Target, a DUF3052 domain-containing protein from Janibacter: MTGESTEQGDDIARDAVAKLGFTKEQIVQEYGWDDDVDEALRLAIEDVVGDPIEDESYTGVVDAVILWWRDGDGDLTDALVDTLGTLAEGSSIVLLTPRPGQPEEVDPSEVDEAATTAGLHTSGNVMCSEHWVATRLAARKGVA

Starting binder, a nanobody: EVQLVESGGGLVQAGGSLRLSCVASGITISDDAMAWYRQPPGNERDWVATIVGDKTSYADSVKGRFTVSRDNAKNTLYLQMNSLEPEDTATYYCWDITDNIWGQGTLVTVSS

Backbone model:
Amino acid sequence: MTGESTEQGDDIARDAVAKLGFTKEQIVQEYGWDDDVDEALRLAIEDVVGDPIEDESYTGVVDAVILWWRDGDGDLTDALVDTLGTLAEGSSIVLLTPRPGQPEEVDPSEVDEAATTAGLHTSGNVMCSEHWVATRLAARKGVA
Amino acid sequence: EVQLVESGGGLVQAGGSLRLSCVASGITISDDAMAWYRQPPGNERDWVATIVGDKTSYADSVKGRFTVSRDNAKNTLYLQMNSLEPEDTATYYCWDITDNIWGQGTLVTVSS
């Protein structure tokens, strides 16, 4: 238990995980990992689901995907479509983009357009750290 | 039904000031992360300022001249713009990040 000026990043991450809907025993797959990701958020997700996050090589069915995406990472629509291959019916994608003002900020209108094109809809955003915003994307019902 | 409406834009001389308002209806913005963006003519939309709780942040180009604030009793976000320059000419948009809602924008023109 911390009693000192431990940075509020851990508290923000735990709040974000709750708002993003992660639950015990989910299998979570990660795309777009690089050394700029929010490690506190990743650890908080793993704590809740009870297992390590799977990397892009995982081929089983997953309950959720997290996708780290920065301006310059290519075509966001294609990236979203790629994440649908392993995603279980009724599952969600959590898109992580740099928050407003960061150098690699993604145009928010591009996020909405890419999601729509990929057959997804947005259901809100969570300010999950000093550097990242999480956008919840829901697949259409009956993906099969 | 749910909307953000910006107002307060107009024509102003360089060195002047304007205060933009963004009034929310159908939602309460007091706990939301909120931002201002601007789109100069013929250019992409650029980030201006963000407010999350009591914390504010600003683009380098406006730091020290612009102040974002909110009045929870009026359900309104503000952008105070001082020492305006012609480069500040743009349509200014209010964004409720948390609920992912954009306003329609208000035009600011700064003449030299």
């Amino acid at each position: 238990m911390t009693g000192e000026s431990t940075e509020q990043g851990d508290d923000i991450a735990r709040d974000a995980v709750a708002k993003l809907g992660f639950t015990k025993e989910q299998i979570v797959q990660e795309y777009g990992w690089d050394d700029d990701v929010d490690e506190a958020l990743r650890l908080a997700i793993e704590d809740v689901v009870g297992d390590p996050i799977e990397d892009e090589s995982y081929t089983g069915v997953v309950d959720a995907v997290i996708l780290w995406w920065r301006d310059g990472d290519g075509d966001l629509t294609d990236a979203l479509v790629d994440t649908l291959g392993t995603l279980a019916e009724g599952s969600s994608i959590v898109l992580l983009t740099p928050r407003p003002g960061q150098p690699e900020e993604v145009d928010p209108s591009e996020v909405d357009e890419a999601a729509t094109t990929a057959g997804l809809h947005t259901s809100g955003n969570v300010m999950c750290s000093e550097h990242w915003v999480a956008t919840r994307l829901a697949a259409r019902k009956g993906v099969a | 039904e749910v909307q953000l409406v910006e107002s307060g834009g107009g024509l102003v001389q360089a060195g002047g000031s304007l205060r933009l308002s963004c009034v929310a209806s159908g939602i309460t913005i007091s706990d939301d992360a909120m931002a201002w963006y601007r789109q100069p003519p013929g250019n992409e939309r650029d980030w201006v300022a963000t407010i999350v709780g009591d914390k504010t942040s600003y683009a380098d180009s406006v730091k020290g001249r612009f102040t974002v604030s909110r009045d929870n009793a009026k359900n309104t976000l503000y952008l105070q713009m001082n020492s305006l320059e012609p480069e500040d000419t743009a349509t200014y948009y209010c964004w409720d990040i948390t609920d992912n809602i954009w306003g329609q924008g208000t035009l600011v023109t700064v003449s030299s």

The site combined a target loop around Pro100, a helix carrying Pro108 and Asp112, and a strand through Asn125 and Met127 leading to Glu130. The nanobody's framework met the prolines and Glu105, CDR3 met the strand and helix, and CDR1 and CDR2 reached Met127 and Glu130, respectively. Numbering is sequential along each chain, not by an antibody scheme. All structures and binding outcomes here were computed, not measured.

## Step 1: Position 55

Lys55→His replaced a CDR2 lysine that formed a salt bridge with target Glu130. Introduced into this binder, it was a predicted setback for binding. No reliable pose emerged, perhaps because histidine, shorter and mostly uncharged, could not sustain the ion pair.

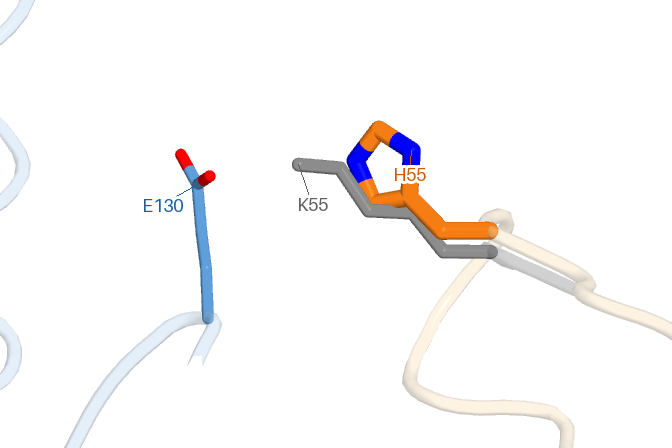
Lys55→His near target Glu130, with the old side chain gray, the new one orange and target residues blue. Here and below, any dashes link polar atoms that lie close in one sampled model; the text counts only contacts that most of the models share.

## Step 2: Position 97

Ile97→Ala trimmed a CDR3 residue that lay against target Asn125 and made a backbone hydrogen bond to it. Our model suggested that this hindered recognition of the target. The binder's placement became uncertain. Alanine has the same backbone, so the missing nonpolar bulk probably mattered.

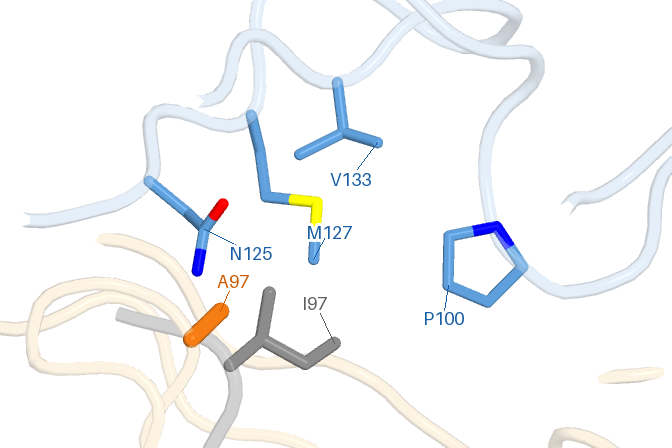
Ile97→Ala with target Pro100, Asn125, Met127 and Val133.

## Step 3: Positions 57 and 100

Ser57→Thr changed a CDR2 residue with no lasting contact, while Asn100→Phe removed a CDR3 amide hydrogen-bonded to target Asp112 and Thr122. Once both were introduced, the predicted interaction weakened, and no dependable pose remained. Phenylalanine cannot make those bonds, a plausible cause, though neither substitution was tested alone.

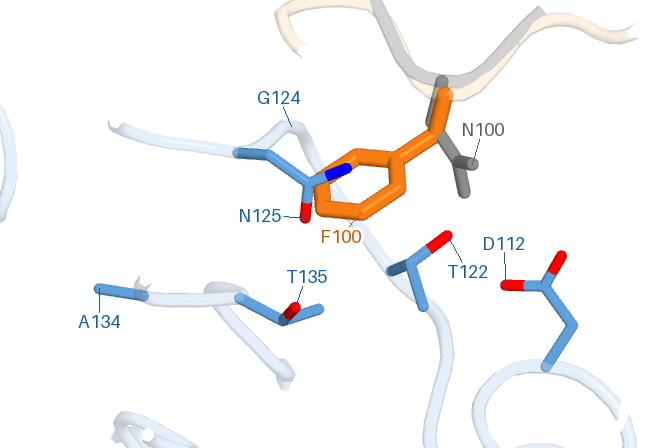
Asn100→Phe laid onto the earlier design's pose, near target Asp112, Thr122 and Asn125.

## Step 4: Position 98

Thr98→Glu altered a CDR3 residue whose backbone bonded to that of target Asn125. Under this substitution, predicted affinity moved upward, giving a new best design. Glutamate made the same backbone bond, so the contacts did not explain the gain.

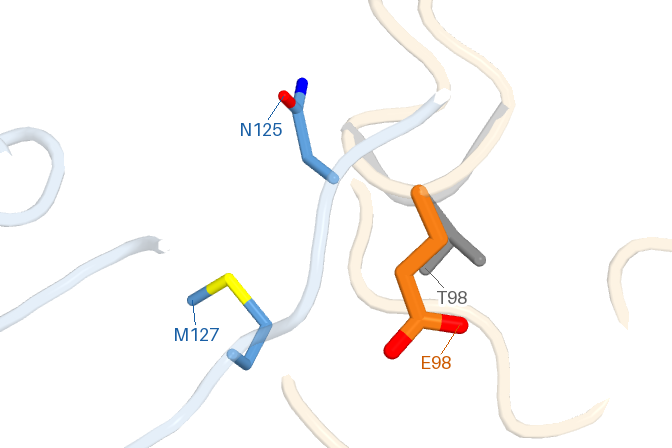
Thr98→Glu with target Asn125 and Met127.

## Step 5: Positions 97 and 98

Ile97→Phe and Glu98→Ser changed both residues making backbone bonds to target Asn125; Ile97 now also touched target Met127. Introduced together, they were a large predicted setback, leaving no trustworthy pose. A rigid ring may have fitted poorly beside the strand, but serine could share the blame.

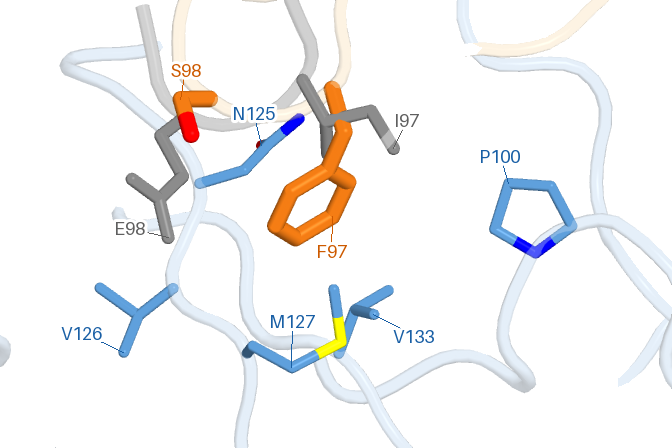
Ile97→Phe and Glu98→Ser with target Pro100, Asn125, Met127 and Val133.

## Step 6: Positions 52 and 57

Val52→Trp and Ser57→Tyr enlarged two CDR2 residues. Valine had only grazed target Arg99 and Met127, and serine had no steady partner. Our model suggested that the pair enhanced recognition, and both were kept. Trp52 covered target Ile12, Met127 and Ser129, and Tyr57 lay against target Arg99, although binder Asn100 lost its bond to target Thr122. The rings probably buried surface that the smaller residues had left exposed.

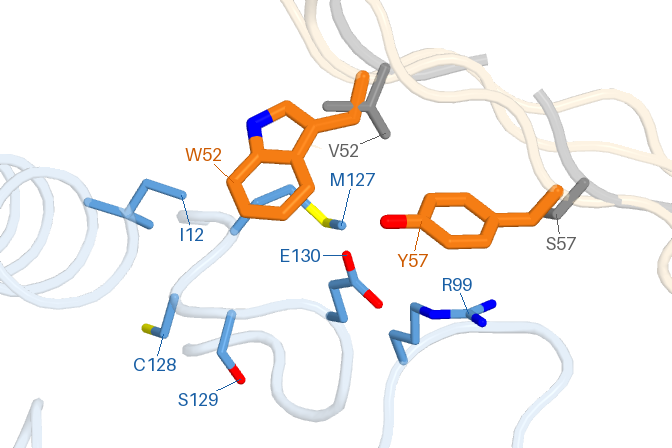
Val52→Trp and Ser57→Tyr with target Ile12, Arg99, Met127 and Ser129.

## Step 7: Positions 28, 97 and 98

Thr28→Ser, at a CDR1 position without steady contact, came with Ile97→Leu and Glu98→Thr. Ile97 had touched target Met127, Glu98 had by now formed a salt bridge with target Lys19, and both made backbone bonds to target Asn125. Once these were introduced, the modelled interaction strengthened, and all three were carried forward.

Leu97 nestled among target Pro100, Asn125, Met127 and Val133. The backbone bonds survived, while the salt bridge and a hydrogen bond from binder Tyr37 to target Glu105 disappeared. Ser28 remained uninvolved. Leucine's more distal branching may have filled this largely nonpolar patch better, though its contribution was not isolated.

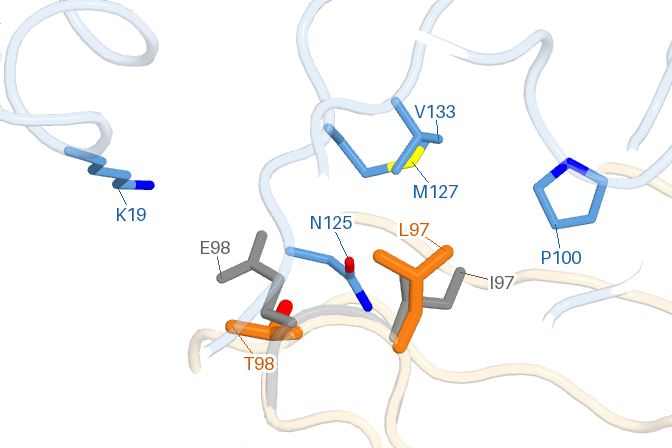
Ile97→Leu and Glu98→Thr with target Lys19, Pro100, Asn125, Met127 and Val133.

## Step 8: Position 50

Thr50→Phe replaced a CDR2 residue that just brushed target Pro100. Under this substitution, predicted affinity rose, and it joined the best design so far. The ring contacted target Arg99, Pro100 and Met127, probably filling a gap between loop and strand. Binder Tyr37 regained its bond to target Glu105, and packing against target Glu130 passed from binder Tyr57 to Trp52.

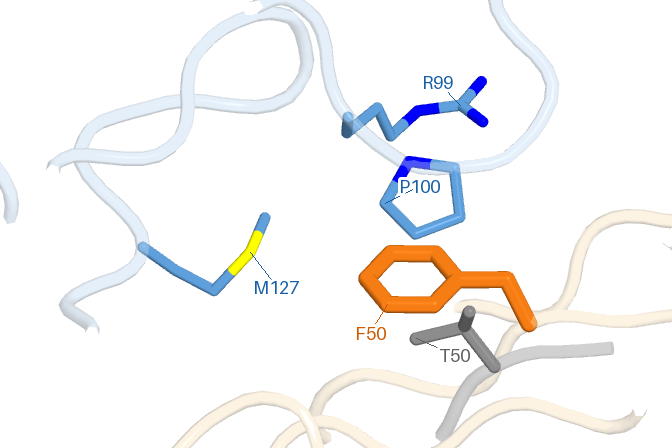
Thr50→Phe with target Arg99, Pro100 and Met127.

## Step 9: Positions 55, 57 and 97

Lys55→Gln, Tyr57→Trp and Leu97→Tyr altered the salt bridge to target Glu130, a ring touching target Arg99 and hydrogen-bonding to Glu130, and the leucine in the nonpolar patch. Introduced together, they were a predicted setback. Gln55 offered Glu130 a hydrogen bond without the charge, Trp57 touched Glu130 without bonding, and Tyr97 missed target Pro100. Binder Trp52 also left Glu130. Any of these losses could have contributed.

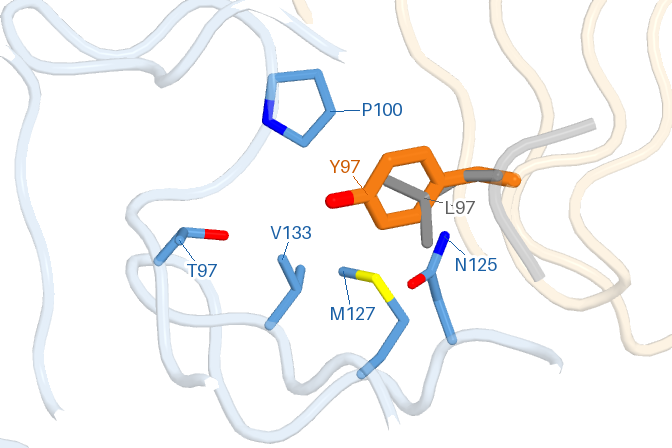
Leu97→Tyr with target Pro100, Asn125, Met127 and Val133.

## Step 10: Positions 57 and 100

Tyr57→Asp replaced the ring at target Arg99 and Glu130, and Asn100→Thr the amide bonded to target Asp112. Our model suggested that the pair hindered recognition. Asp57 formed a salt bridge with Arg99, and binder Ala35 reached target Pro100, but Asp57 and Trp52 both lacked contact with Glu130. Thr100 touched target Gly124 instead of bonding to Asp112. The new ion pair apparently could not offset the losses.

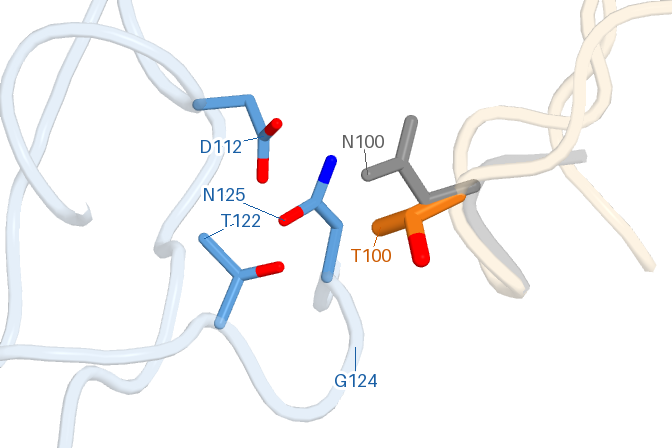
Asn100→Thr with target Asp112, Thr122, Gly124 and Asn125.

## Step 11: Positions 50 and 98

Phe50→Met replaced the ring spanning target Arg99, Pro100 and Met127, while Thr98→Leu changed a residue bonded through its backbone to target Asn125. Once both were introduced, the predicted interaction weakened. Leu98 preserved that bond, but Met50 reached only Pro100, suggesting that a flexible chain covered this spot less well than a flat ring.

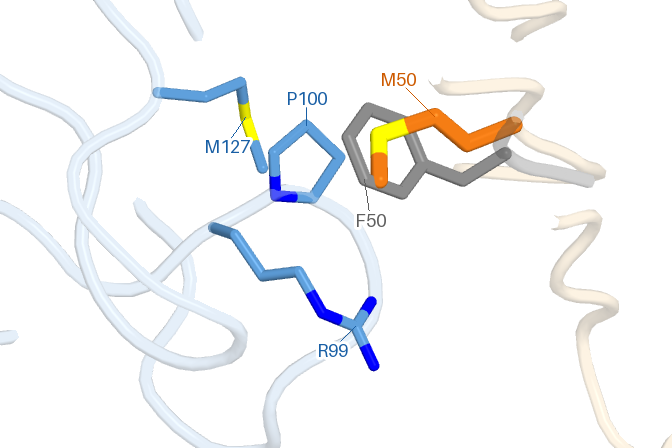
Phe50→Met with target Arg99, Pro100 and Met127.

## Step 12: Positions 95 and 100

Trp95→Glu replaced a CDR3 ring resting against target Pro108, and Asn100→Thr again removed the amide bonded to target Asp112. Under this pair, predicted affinity fell sharply, and the binder found no convincing pose. Exchanging ring-to-proline packing for a negative charge near an acidic surface was probably costly, though threonine may have contributed.

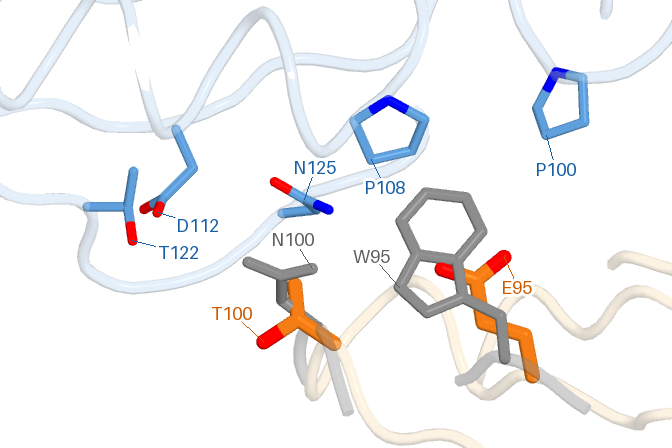
Trp95→Glu and Asn100→Thr with target Pro100, Pro108, Asp112 and Asn125.

## Step 13: Positions 50 and 95

Phe50→Val and Trp95→His shrank the side chains covering target Arg99, Pro100 and Met127, and target Pro108, respectively. Introduced into this binder, they were a severe predicted setback. The pose could not be reliably defined, plausibly because nonpolar cover was withdrawn from both prolines at once.

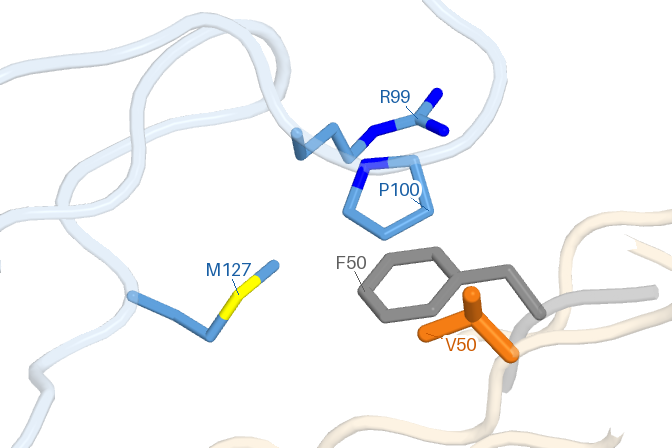
Phe50→Val with target Arg99, Pro100 and Met127.

## Step 14: Positions 50 and 57

Phe50→Trp enlarged the ring at target Arg99, Pro100 and Met127, while Tyr57→Gly deleted the one at target Arg99 and Glu130. Our model suggested that this greatly hindered recognition. Trp50 missed Pro100, Gly57 made no stable contact, and binder Leu97 no longer rested against target Asn125. Tryptophan may have been oversized, but its effect could not be separated from the loss of tyrosine.

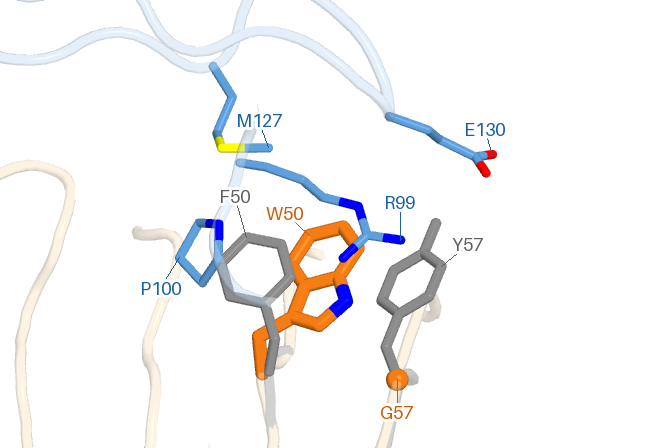
Phe50→Trp and Tyr57→Gly with target Arg99, Pro100, Met127 and Glu130.

## Step 15: Positions 33, 57 and 98

Ala33→Ile enlarged a CDR1 residue touching target Met127, Tyr57→Phe removed the hydroxyl bonded to target Glu130, and Thr98→Ile changed the backbone partner of target Asn125. Once these were introduced, the modelled interaction weakened. The new residues still met Met127, Arg99 and Asn125 on the target, respectively, but the hydroxyl's bond was gone and binder Lys55 lay less closely against Glu130. These contacts did not single out a cause.

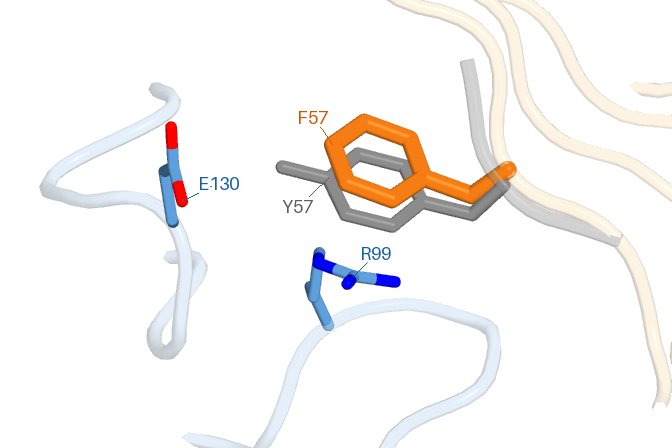
Tyr57→Phe with target Arg99 and Glu130.

## Step 16: Position 57

Tyr57→Phe alone removed the hydroxyl bonded to target Glu130 from the ring against target Arg99. Under this substitution, predicted affinity hardly moved, and tyrosine was retained. Phe57 still covered Arg99, so the hydrogen bond appeared dispensable. The previous step's decline therefore probably involved one or both isoleucines.

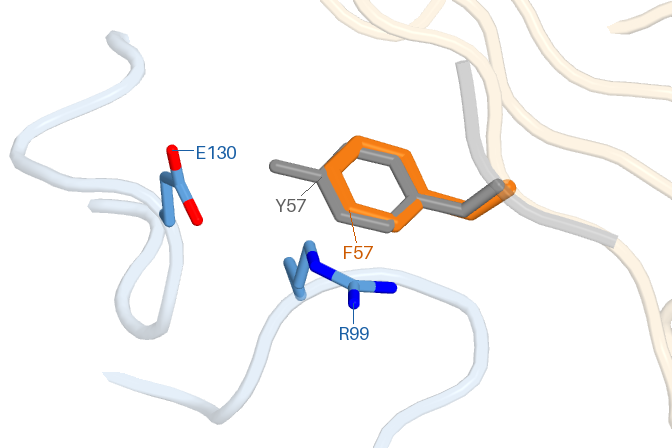
Tyr57→Phe beside target Arg99 and Glu130.

## Step 17: Positions 57 and 100

Tyr57→Leu replaced the ring at target Arg99 and Glu130, and Asn100→Tyr enlarged the partner of target Asp112. Introduced together, they were a major predicted setback. Leu57 still touched Arg99, and Tyr100 bonded to Asp112 and the backbone of target Pro108 while lying against Asp112 and Asn125. However, binder Thr98 lost its backbone bond to target Asn125. The bulky tyrosine may have pushed CDR3 off the strand, though losing the ring at 57 could also have mattered.

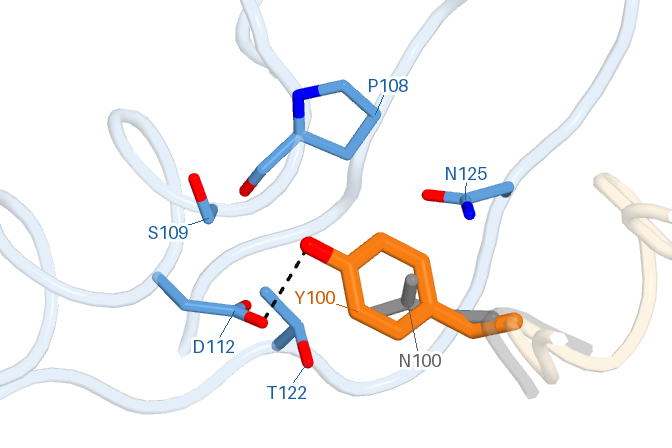
Asn100→Tyr with target Pro108, Asp112, Thr122 and Asn125.

## Step 18: Positions 33 and 98

Ala33→Leu enlarged the residue touching target Met127, and Thr98→His changed the backbone partner of target Asn125. Our model suggested that the pair strongly hindered recognition. Leu33 still met Met127, but His98's bond to Asn125 no longer joined backbone to backbone. Binder Asn100 and Trp102 gained bonds to target Pro108 and Ser109, respectively, while binder Trp52 lost target Ser129 and Glu130, and Lys55 loosened against Glu130. Added bulk may have tipped the binder toward the helix at CDR2's expense.

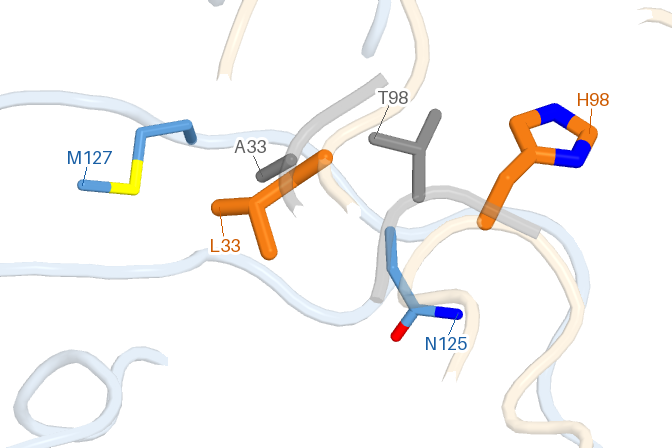
Ala33→Leu and Thr98→His with target Asn125 and Met127.

## What the predictions favor

The best design overall came from step 8, with a well-defined modelled interface and far better predicted binding than the start. It carried Thr28→Ser, Thr50→Phe, Val52→Trp, Ser57→Tyr and Ile97→Leu, with position 98 back at threonine.

Final sequence: EVQLVESGGGLVQAGGSLRLSCVASGISISDDAMAWYRQPPGNERDWVAFIWGDKTYYADSVKGRFTVSRDNAKNTLYLQMNSLEPEDTATYYCWDLTDNIWGQGTLVTVSS

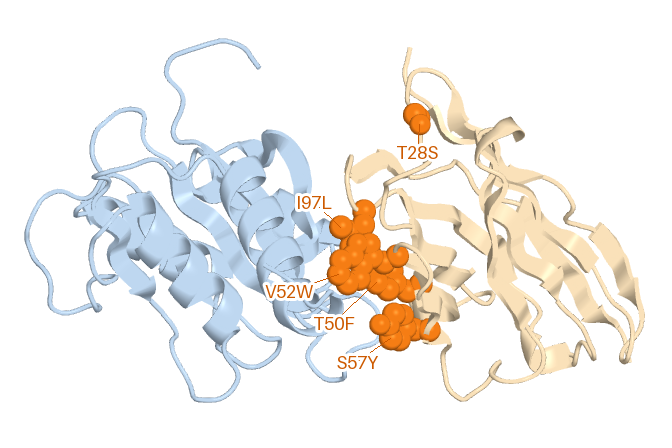
The final complex, with the target pale blue, the binder pale orange and side chains that differ from the start as orange spheres.

The predictions favor broad nonpolar cover around target Arg99, Pro100 and Met127: binder Phe50 between loop and strand, Trp52 extending to target Ile12 and Ser129, tyrosine or phenylalanine at 57 against Arg99, and Leu97 reaching target Val133. Binder Trp47 covered target Pro100 and Gly101, while Trp95 and Trp102 covered target Pro108.

Around that core, they favor a positive Lys55 for target Glu130, a compact Asn100 for target Asp112, Tyr37 bonded to target Glu105, and backbone bonds from binder positions 97 and 98 to target Asn125.

They argue against shrinking the rings at 50, 57 and 95, removing the charge at 55, placing alanine or an aromatic residue at 97, and adding bulk at 33 or 100. Most of these warnings rest on combined substitutions, so the blame on any one position remains tentative.